Side-chain requirements of a minibinder against ribosomal protein bL9

The target is large ribosomal subunit protein bL9 of Blochmanniella pennsylvanica: MKIILLDNIDKLGNKGSEVVVRSGYARNFLIPKSKAMLATKKNIEIFKAQQLELQSKAIEAQTQAEFCAKTINRLGSITIKAKSGVEGKLFGSIGSRDIATAITAASGFNISKSQIRLPNHDVLRTIGTYSINIHIYNDIFSKINVIILDEIV

The starting design is an 80-residue minibinder: DEKFIEKIEILAKIATKLKKEGEPKLAIILLKILIRVLRKKKKHIKEDIKLIKKLEKKYSKKKSKIIIKALKLAKKILSQ

Computed backbone of the complex, before any changes:
């Protein structure tokens, strides 16, 4: 019986492979457990079309992430103004949400607070320049300098 | 340098159009080349140029203006 594997199966093959197996093994285990499907011409075409669409969506998302990372890297820095007092100590703090909002405004790409990697995993409490890492997508990271200035200056 | 990024952006938009026009495999190939270029993987440049030349030969008789434009632009990007 000729089947298409839906998963990687040791000693049988990789996902998407067409293999021949005993009919009992296919009908009683592989197919009912959704580990394979019958390798009809229609099923092969359906599987290939689904894999092509998944691959297309993944590569499009990765391409947009690469553009986002390049844009953020080209900015180099962004400025956040905040109220400060004695010795540049902020009255409040600057966190991941504030940084994500500033980067989104400056870059035009939507950056969420969960993507921001703060130094020492803590909010920023003083005037200064901070090197911030941003997790864009999967293994794609970018870096930007966040410049915190007094609001009055 | 901005003109180089602009060419990459244009090719990415063309690849999206190619997917919609029934050429999803060509679109994937072009986007993979763009990702390698954006990541500065110089060791793949010669292989990618060879691939583009094969595709130019394959599509030369179809007279598809969008495919011809895409392949010419990819070749320009790889030559820099």
């Amino acid at each position: 019986m000729k089947i298409i594997l839906l998963d990687n199966i040791d000693k049988l093959g990789n996902k998407g492979s067409e293999v021949v197996v005993r009919s009992g093994y296919a009908r009683n285990f592989l197919i009912p457990k959704s580990k394979a499907m019958l390798a009809t011409k229609k099923n092969i075409e359906i599987f290939k079309a689904q894999q092509l669409e998944l691959q297309s969506k993944a590569i499009e998302a990765q391409t947009q992430a690469e553009f986002c990372a390049k844009t953020i890297n080209r900015l180099g820095s962004i400025t956040i103004k905040a109220k400060s007092g004695v010795e540049g100590k902020l009255f409040g703090s600057i966190g991941s949400r504030d940084i994500a909002t500033a980067i989104t405004a400056a870059s035009g790409f939507n950056i969420s607070k969960s993507q921001i990697r703060l130094p020492n995993h803590d909010v920023l409490r003083t005037i200064g320049t901070y090197s911030i890492n941003i997790h864009i997508y999967n293994d794609i990271f970018s870096k930007i300098n966040v410049i915190i200035l007094d609001e009055i200056v | 340098d901005e003109k180089f990024i602009e060419k990459i952006e244009i090719l990415a938009k063309i690849a999206t159009k190619l997917k919609k026009e029934g050429e999803p495999k060509l679109a994937i190939i072009l986007l993979k080349i763009l990702i390698r270029v954006l990541r500065k993987k110089k060791k793949h440049i010669k292989e990618d140029i060879k691939l583009i030349k094969k595709l130019e030969k394959k599509y030369s008789k179809k007279k598809s203006k969008i495919i011809i434009k895409a392949l010419k632009l990819a070749k320009k990007i790889l030559s820099q």

The site is a helical stretch of the target, where the hydrophobic L52, I59 and F67 lie among the acidic E53, E60 and E66. The binder meets it with its first two helices. All structures and outcomes are computed rather than measured, with each substitution judged by how a predictive model rates the interface. Every design is made from, and compared with, the best one so far, called the baseline.

The first design combines L31→Q, K32→M and I35→K in helix 2. All three original residues touch target I59, with L31 also reaching E60 and T63, and I35 reaching Q62 and T63. By the model, this design is far less likely to bind. It cannot be placed reliably, perhaps because too much hydrophobic surface is lost around target I59.

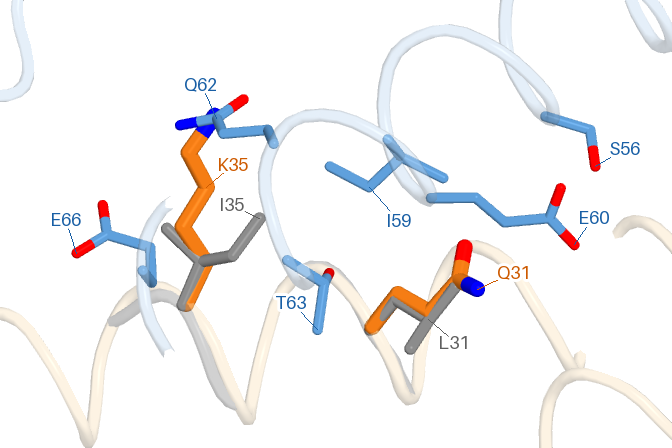
Binder L31→Q and I35→K, overlaid on the earlier pose near target I59, Q62 and T63, with old side chains gray, new ones orange and target residues blue. Throughout, dashed lines are the polar contacts of just the one model drawn; the discussion ignores those that don't recur across predictions.

I28→V shortens a helix 2 side chain that rests against target L52, Q55 and S56. Binding is predicted to be much weaker, and no dependable pose emerges. Valine is only one carbon smaller, which suggests that the reach of isoleucine matters here.

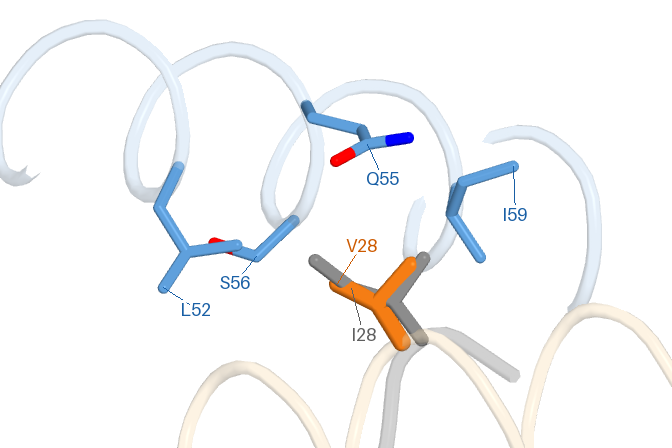
Binder I28→V beside target L52, Q55, S56 and I59.

Next come E9→T, K32→Q and K40→L. Binder E9 lies against target F67 and K32 against I59, while the loop residue K40 grazes K70. The set is predicted to impair binding. T9 and Q32 only brush the target and L40 makes no lasting contact, so the longer original side chains may supply useful packing.

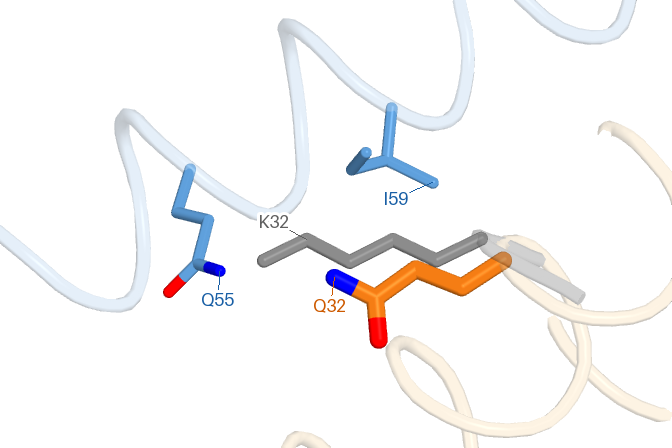
Binder K32→Q beside target Q55 and I59.

A12→I enlarges a helix 1 residue that touches target F67. This design is predicted to bind more tightly and becomes the baseline. I12 meets both T63 and F67 of the target, and binder I5 and L38 now close against F67 too. The larger side chain probably fills space beside the aromatic ring, completing a hydrophobic cluster.

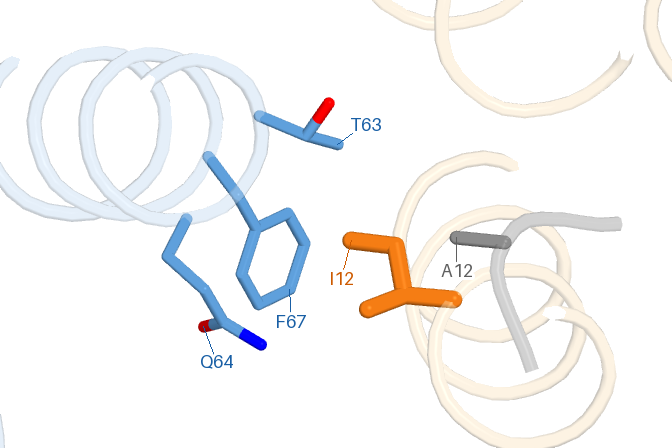
Binder A12→I beside target T63, Q64 and F67.

With I12 in place, D1→E, E9→K and R39→I alter three charged residues. Binder D1 and R39 form salt bridges with target R74 and E66, respectively, and E9 touches F67. The calculation strongly disfavors the combination. The binder sits differently, with none of the new residues in steady contact, possibly because the two salt bridges help to position it.

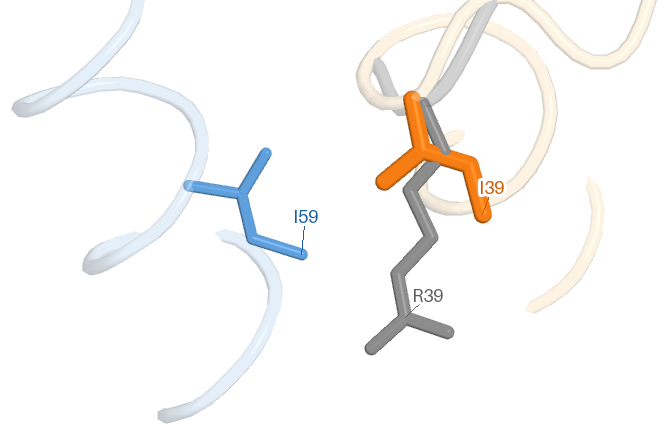
Binder R39→I with target I59, the old binder overlaid on the variant's pose.

K19→R changes a helix 1 lysine that pairs with target E53 and E60 and hydrogen-bonds to S56. Predicted binding is essentially unchanged, and the baseline stays. Arginine keeps both salt bridges and binder T16 gains a hydrogen bond to target E60, but the nearby positive charge of target K57 may offset any benefit.

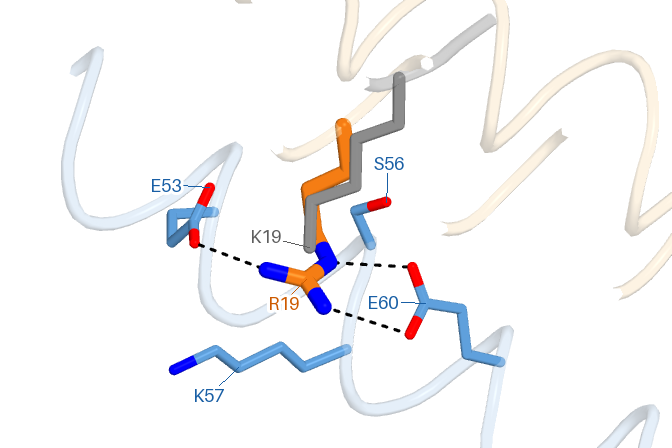
Binder K19→R among target E53, S56, K57 and E60.

L31→V replaces the leucine lying across target I59, E60 and T63. It is predicted to diminish binding sharply. The pose changes, and V31 touches target S56, I59 and E60 but no longer T63. A short side chain that branches next to the backbone may suit both the helix and this contact poorly.

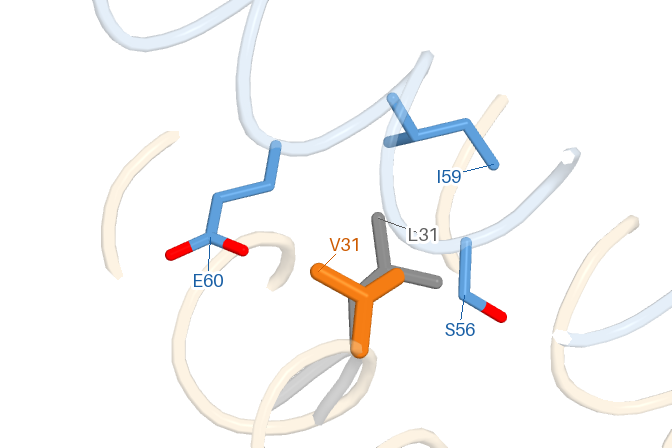
Binder L31→V near target S56, I59 and E60, the old binder overlaid on the variant's pose.

Another design joins I5→W, at a contact with target F67, K70 and R74, to L31→Q and I35→N, both over target I59 and T63. It is about as likely to bind as the baseline, by the model, and is not kept. W5 retains its partners, Q31 forms a backbone hydrogen bond with target T63, and N35 reaches only I59 and Q62. Gains and losses may cancel, but polar residues at 31 and 35 appear tolerable in this company.

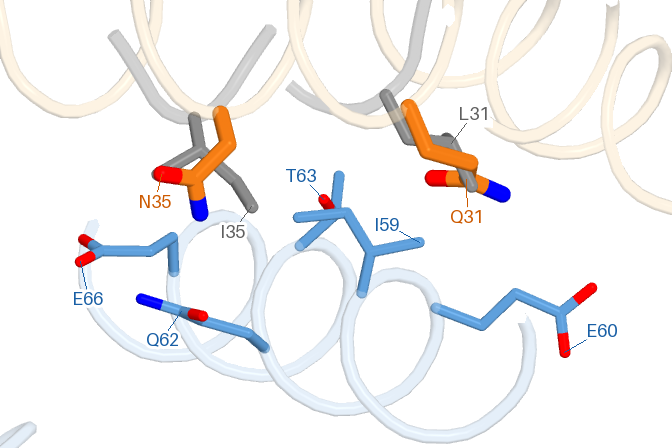
Binder I35→N and L31→Q near target I59, E60, Q62, T63 and E66.

D1→E, I12→V and L31→F modify, in turn, the salt bridge to target R74, the packing against T63 and F67, and the contact with I59, E60 and T63. The calculation shows no clear preference, so the baseline stands. E1 and V12 only skim the target, while F31 keeps leucine's partners and adds a backbone hydrogen bond with T63, which may compensate.

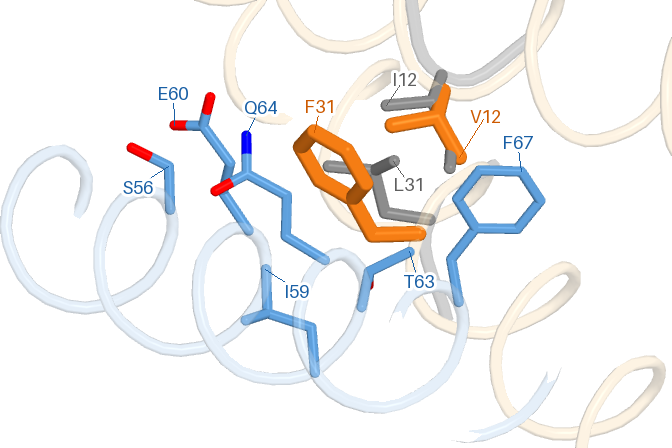
Binder L31→F and I12→V near target I59, E60, T63, Q64 and F67.

L34→F places a ring at a helix 2 position in only light contact with target T63. The design is predicted to bind far more weakly. F34 finds no stable partner on the target, and binder L38 loses target F67 and K70. The ring may disturb the packing one helical turn away.

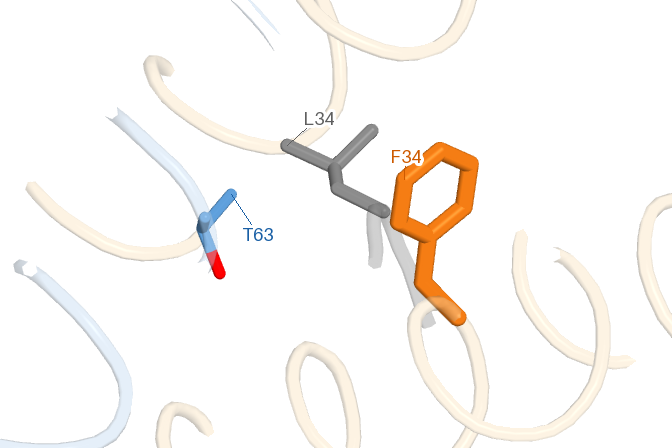
Binder L34→F beside target T63.

I28→T introduces a hydroxyl group where the baseline touches target Q55 and S56. This is predicted to impair binding. T28 scarcely reaches target S56 and I59, and binder P24 and K25 come away from target L52. As with valine, a smaller side chain seems unable to seat this end of helix 2.

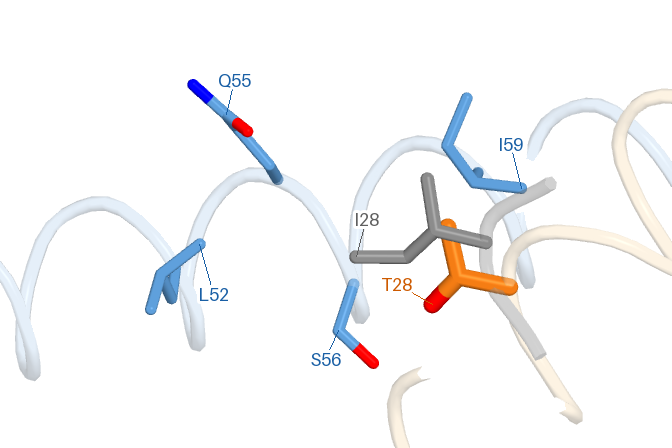
Binder I28→T beside target L52, Q55, S56 and I59.

D1→S, L30→F and I35→M follow. Binder D1 pairs with target R74, L30 has no consistent target contact, and I35 spans I59, Q62, T63 and E66. The design is heavily disfavored by the calculation. Without a trustworthy pose, contacts cannot show which substitution is responsible.

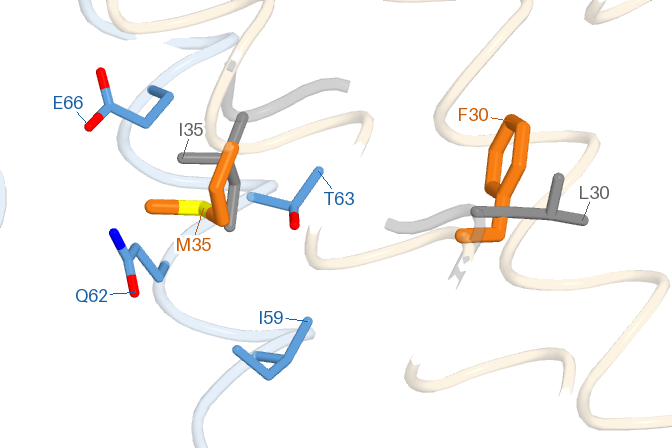
Binder I35→M and L30→F, overlaid on the earlier pose near target I59, Q62, T63 and E66.

I12→Y, K19→Y and R39→L change the residue beside target T63 and F67 and the two that pair with E53, E60 and E66. The model finds binding much less likely and offers no reliable placement. Removing two positive charges from opposite an acidic surface is a plausible cause, as is crowding by Y12.

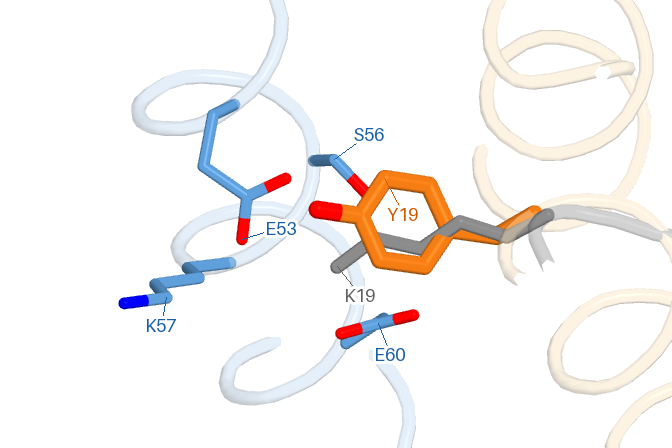
Binder K19→Y, overlaid on the earlier pose near target E53, S56, K57 and E60.

E9→M, L31→W and R39→H act on the contacts with target F67, the patch around I59, and E66, respectively. Together they are predicted to diminish binding. M9 and W31 keep the earlier partners, whereas H39 makes a hydrogen bond to target E66 in place of a salt bridge. The lost charge pair or the bulk of tryptophan could be the cost.

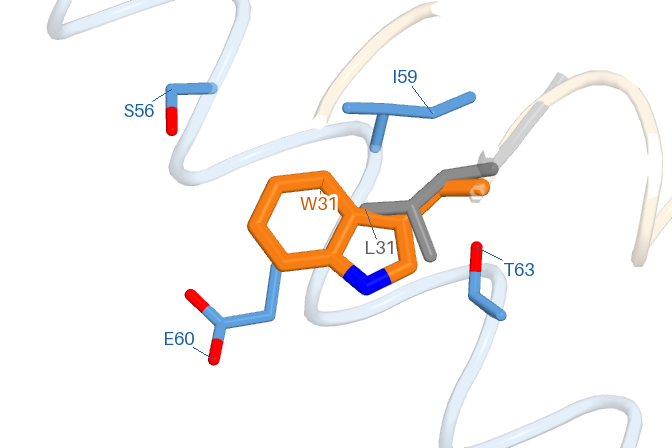
Binder L31→W beside target S56, I59, E60 and T63.

I5→Y, K19→R and L31→N span the site. Binder I5 touches target F67, K70 and R74, K19 pairs with E53 and E60, and L31 covers I59, E60 and T63. The combination is predicted to boost binding and becomes the baseline. Y5 keeps its neighbors, R19 keeps both salt bridges, and N31 hydrogen-bonds with target T63, including through the backbone. Binder E2 also pairs with target R74, and T16 bonds to E60. Since K19→R alone makes little difference, Y5 or N31 may contribute, although neither is tested singly.

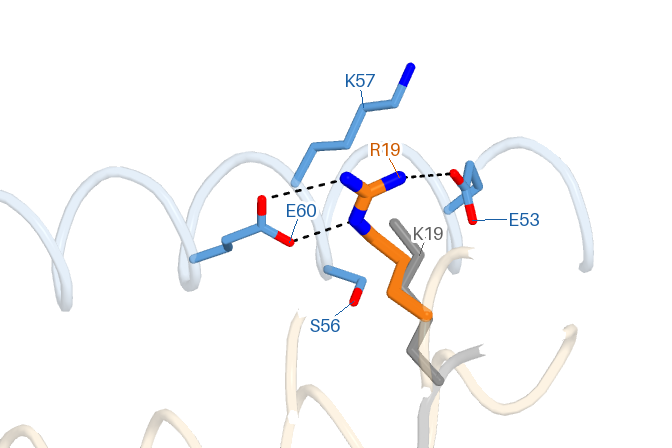
Binder K19→R with target E53, S56, K57 and E60.

On this baseline, E9→D, K25→Y and A27→E alter residues that touch target F67, L52 and, faintly, S56. Much weaker binding is predicted. In a rearranged complex, D9 pairs with target K48, Y25 meets T63, and E27 contacts Q55 and I59. These contacts probably reflect displacement of the binder and do not reveal its cause.

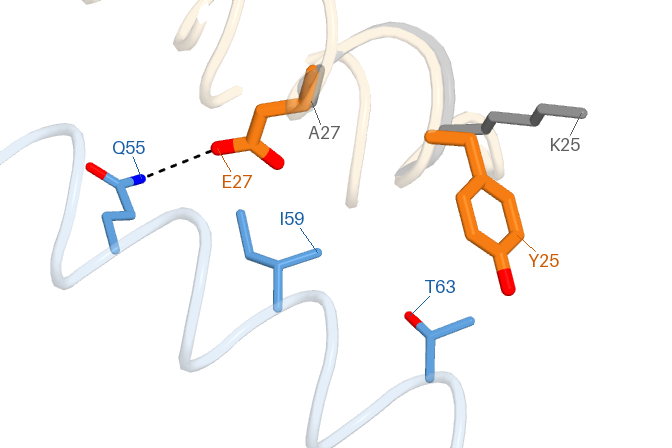
Binder A27→E and K25→Y near target Q55, I59 and T63, the old binder overlaid on the variant's pose.

E2→D shortens the helix 1 residue paired with target R74. It is predicted neither to improve nor to impair binding, and is not carried forward. The salt bridge persists, suggesting that either length of acidic side chain serves.

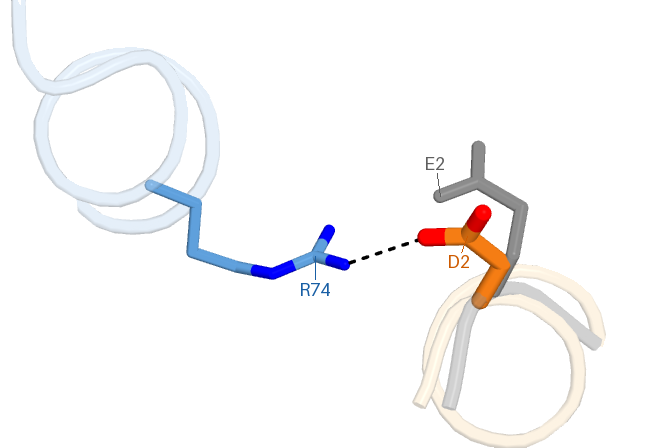
Binder E2→D beside target R74.

The best design overall carries I5→Y, A12→I, K19→R and L31→N. Its interface is modelled with confidence, and it is predicted to bind far more tightly than the starting design.

Its sequence is: DEKFYEKIEILIKIATKLRKEGEPKLAIILNKILIRVLRKKKKHIKEDIKLIKKLEKKYSKKKSKIIIKALKLAKKILSQ

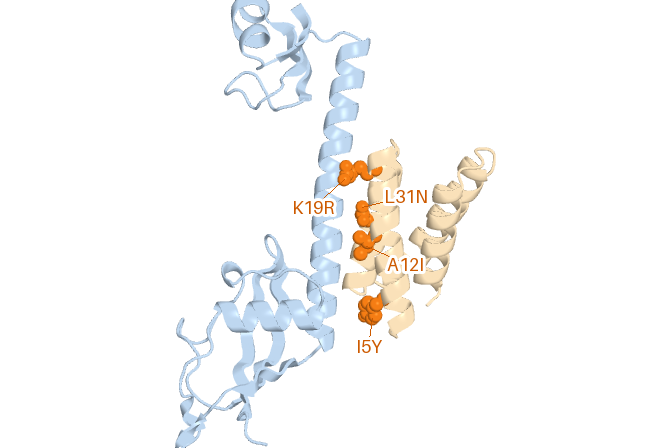
The whole final complex, with the target pale blue, the binder pale orange and the substituted side chains as orange spheres.

The predictions favor a binder that encloses target F67 with positions 5, 8, 9, 12 and 38, and covers target I59 with positions 28, 31, 32 and 35. Isoleucine at 12 is the only gain traced to a single substitution, and isoleucine at 28 is preferred to both smaller residues tried. Within combinations, position 5 accepts large aromatic rings, and position 31 accepts phenylalanine or an amide that can hydrogen-bond with target T63.

Around this core, the favored designs match the target's charges, with lysine or arginine at 19 for E53 and E60, arginine at 39 for E66, and an acidic residue near the binder's amino terminus for R74. The calculations argue against shrinking position 28, valine at 31 and phenylalanine at 34. They also disfavor every design that replaces binder R39, although that change is never made alone.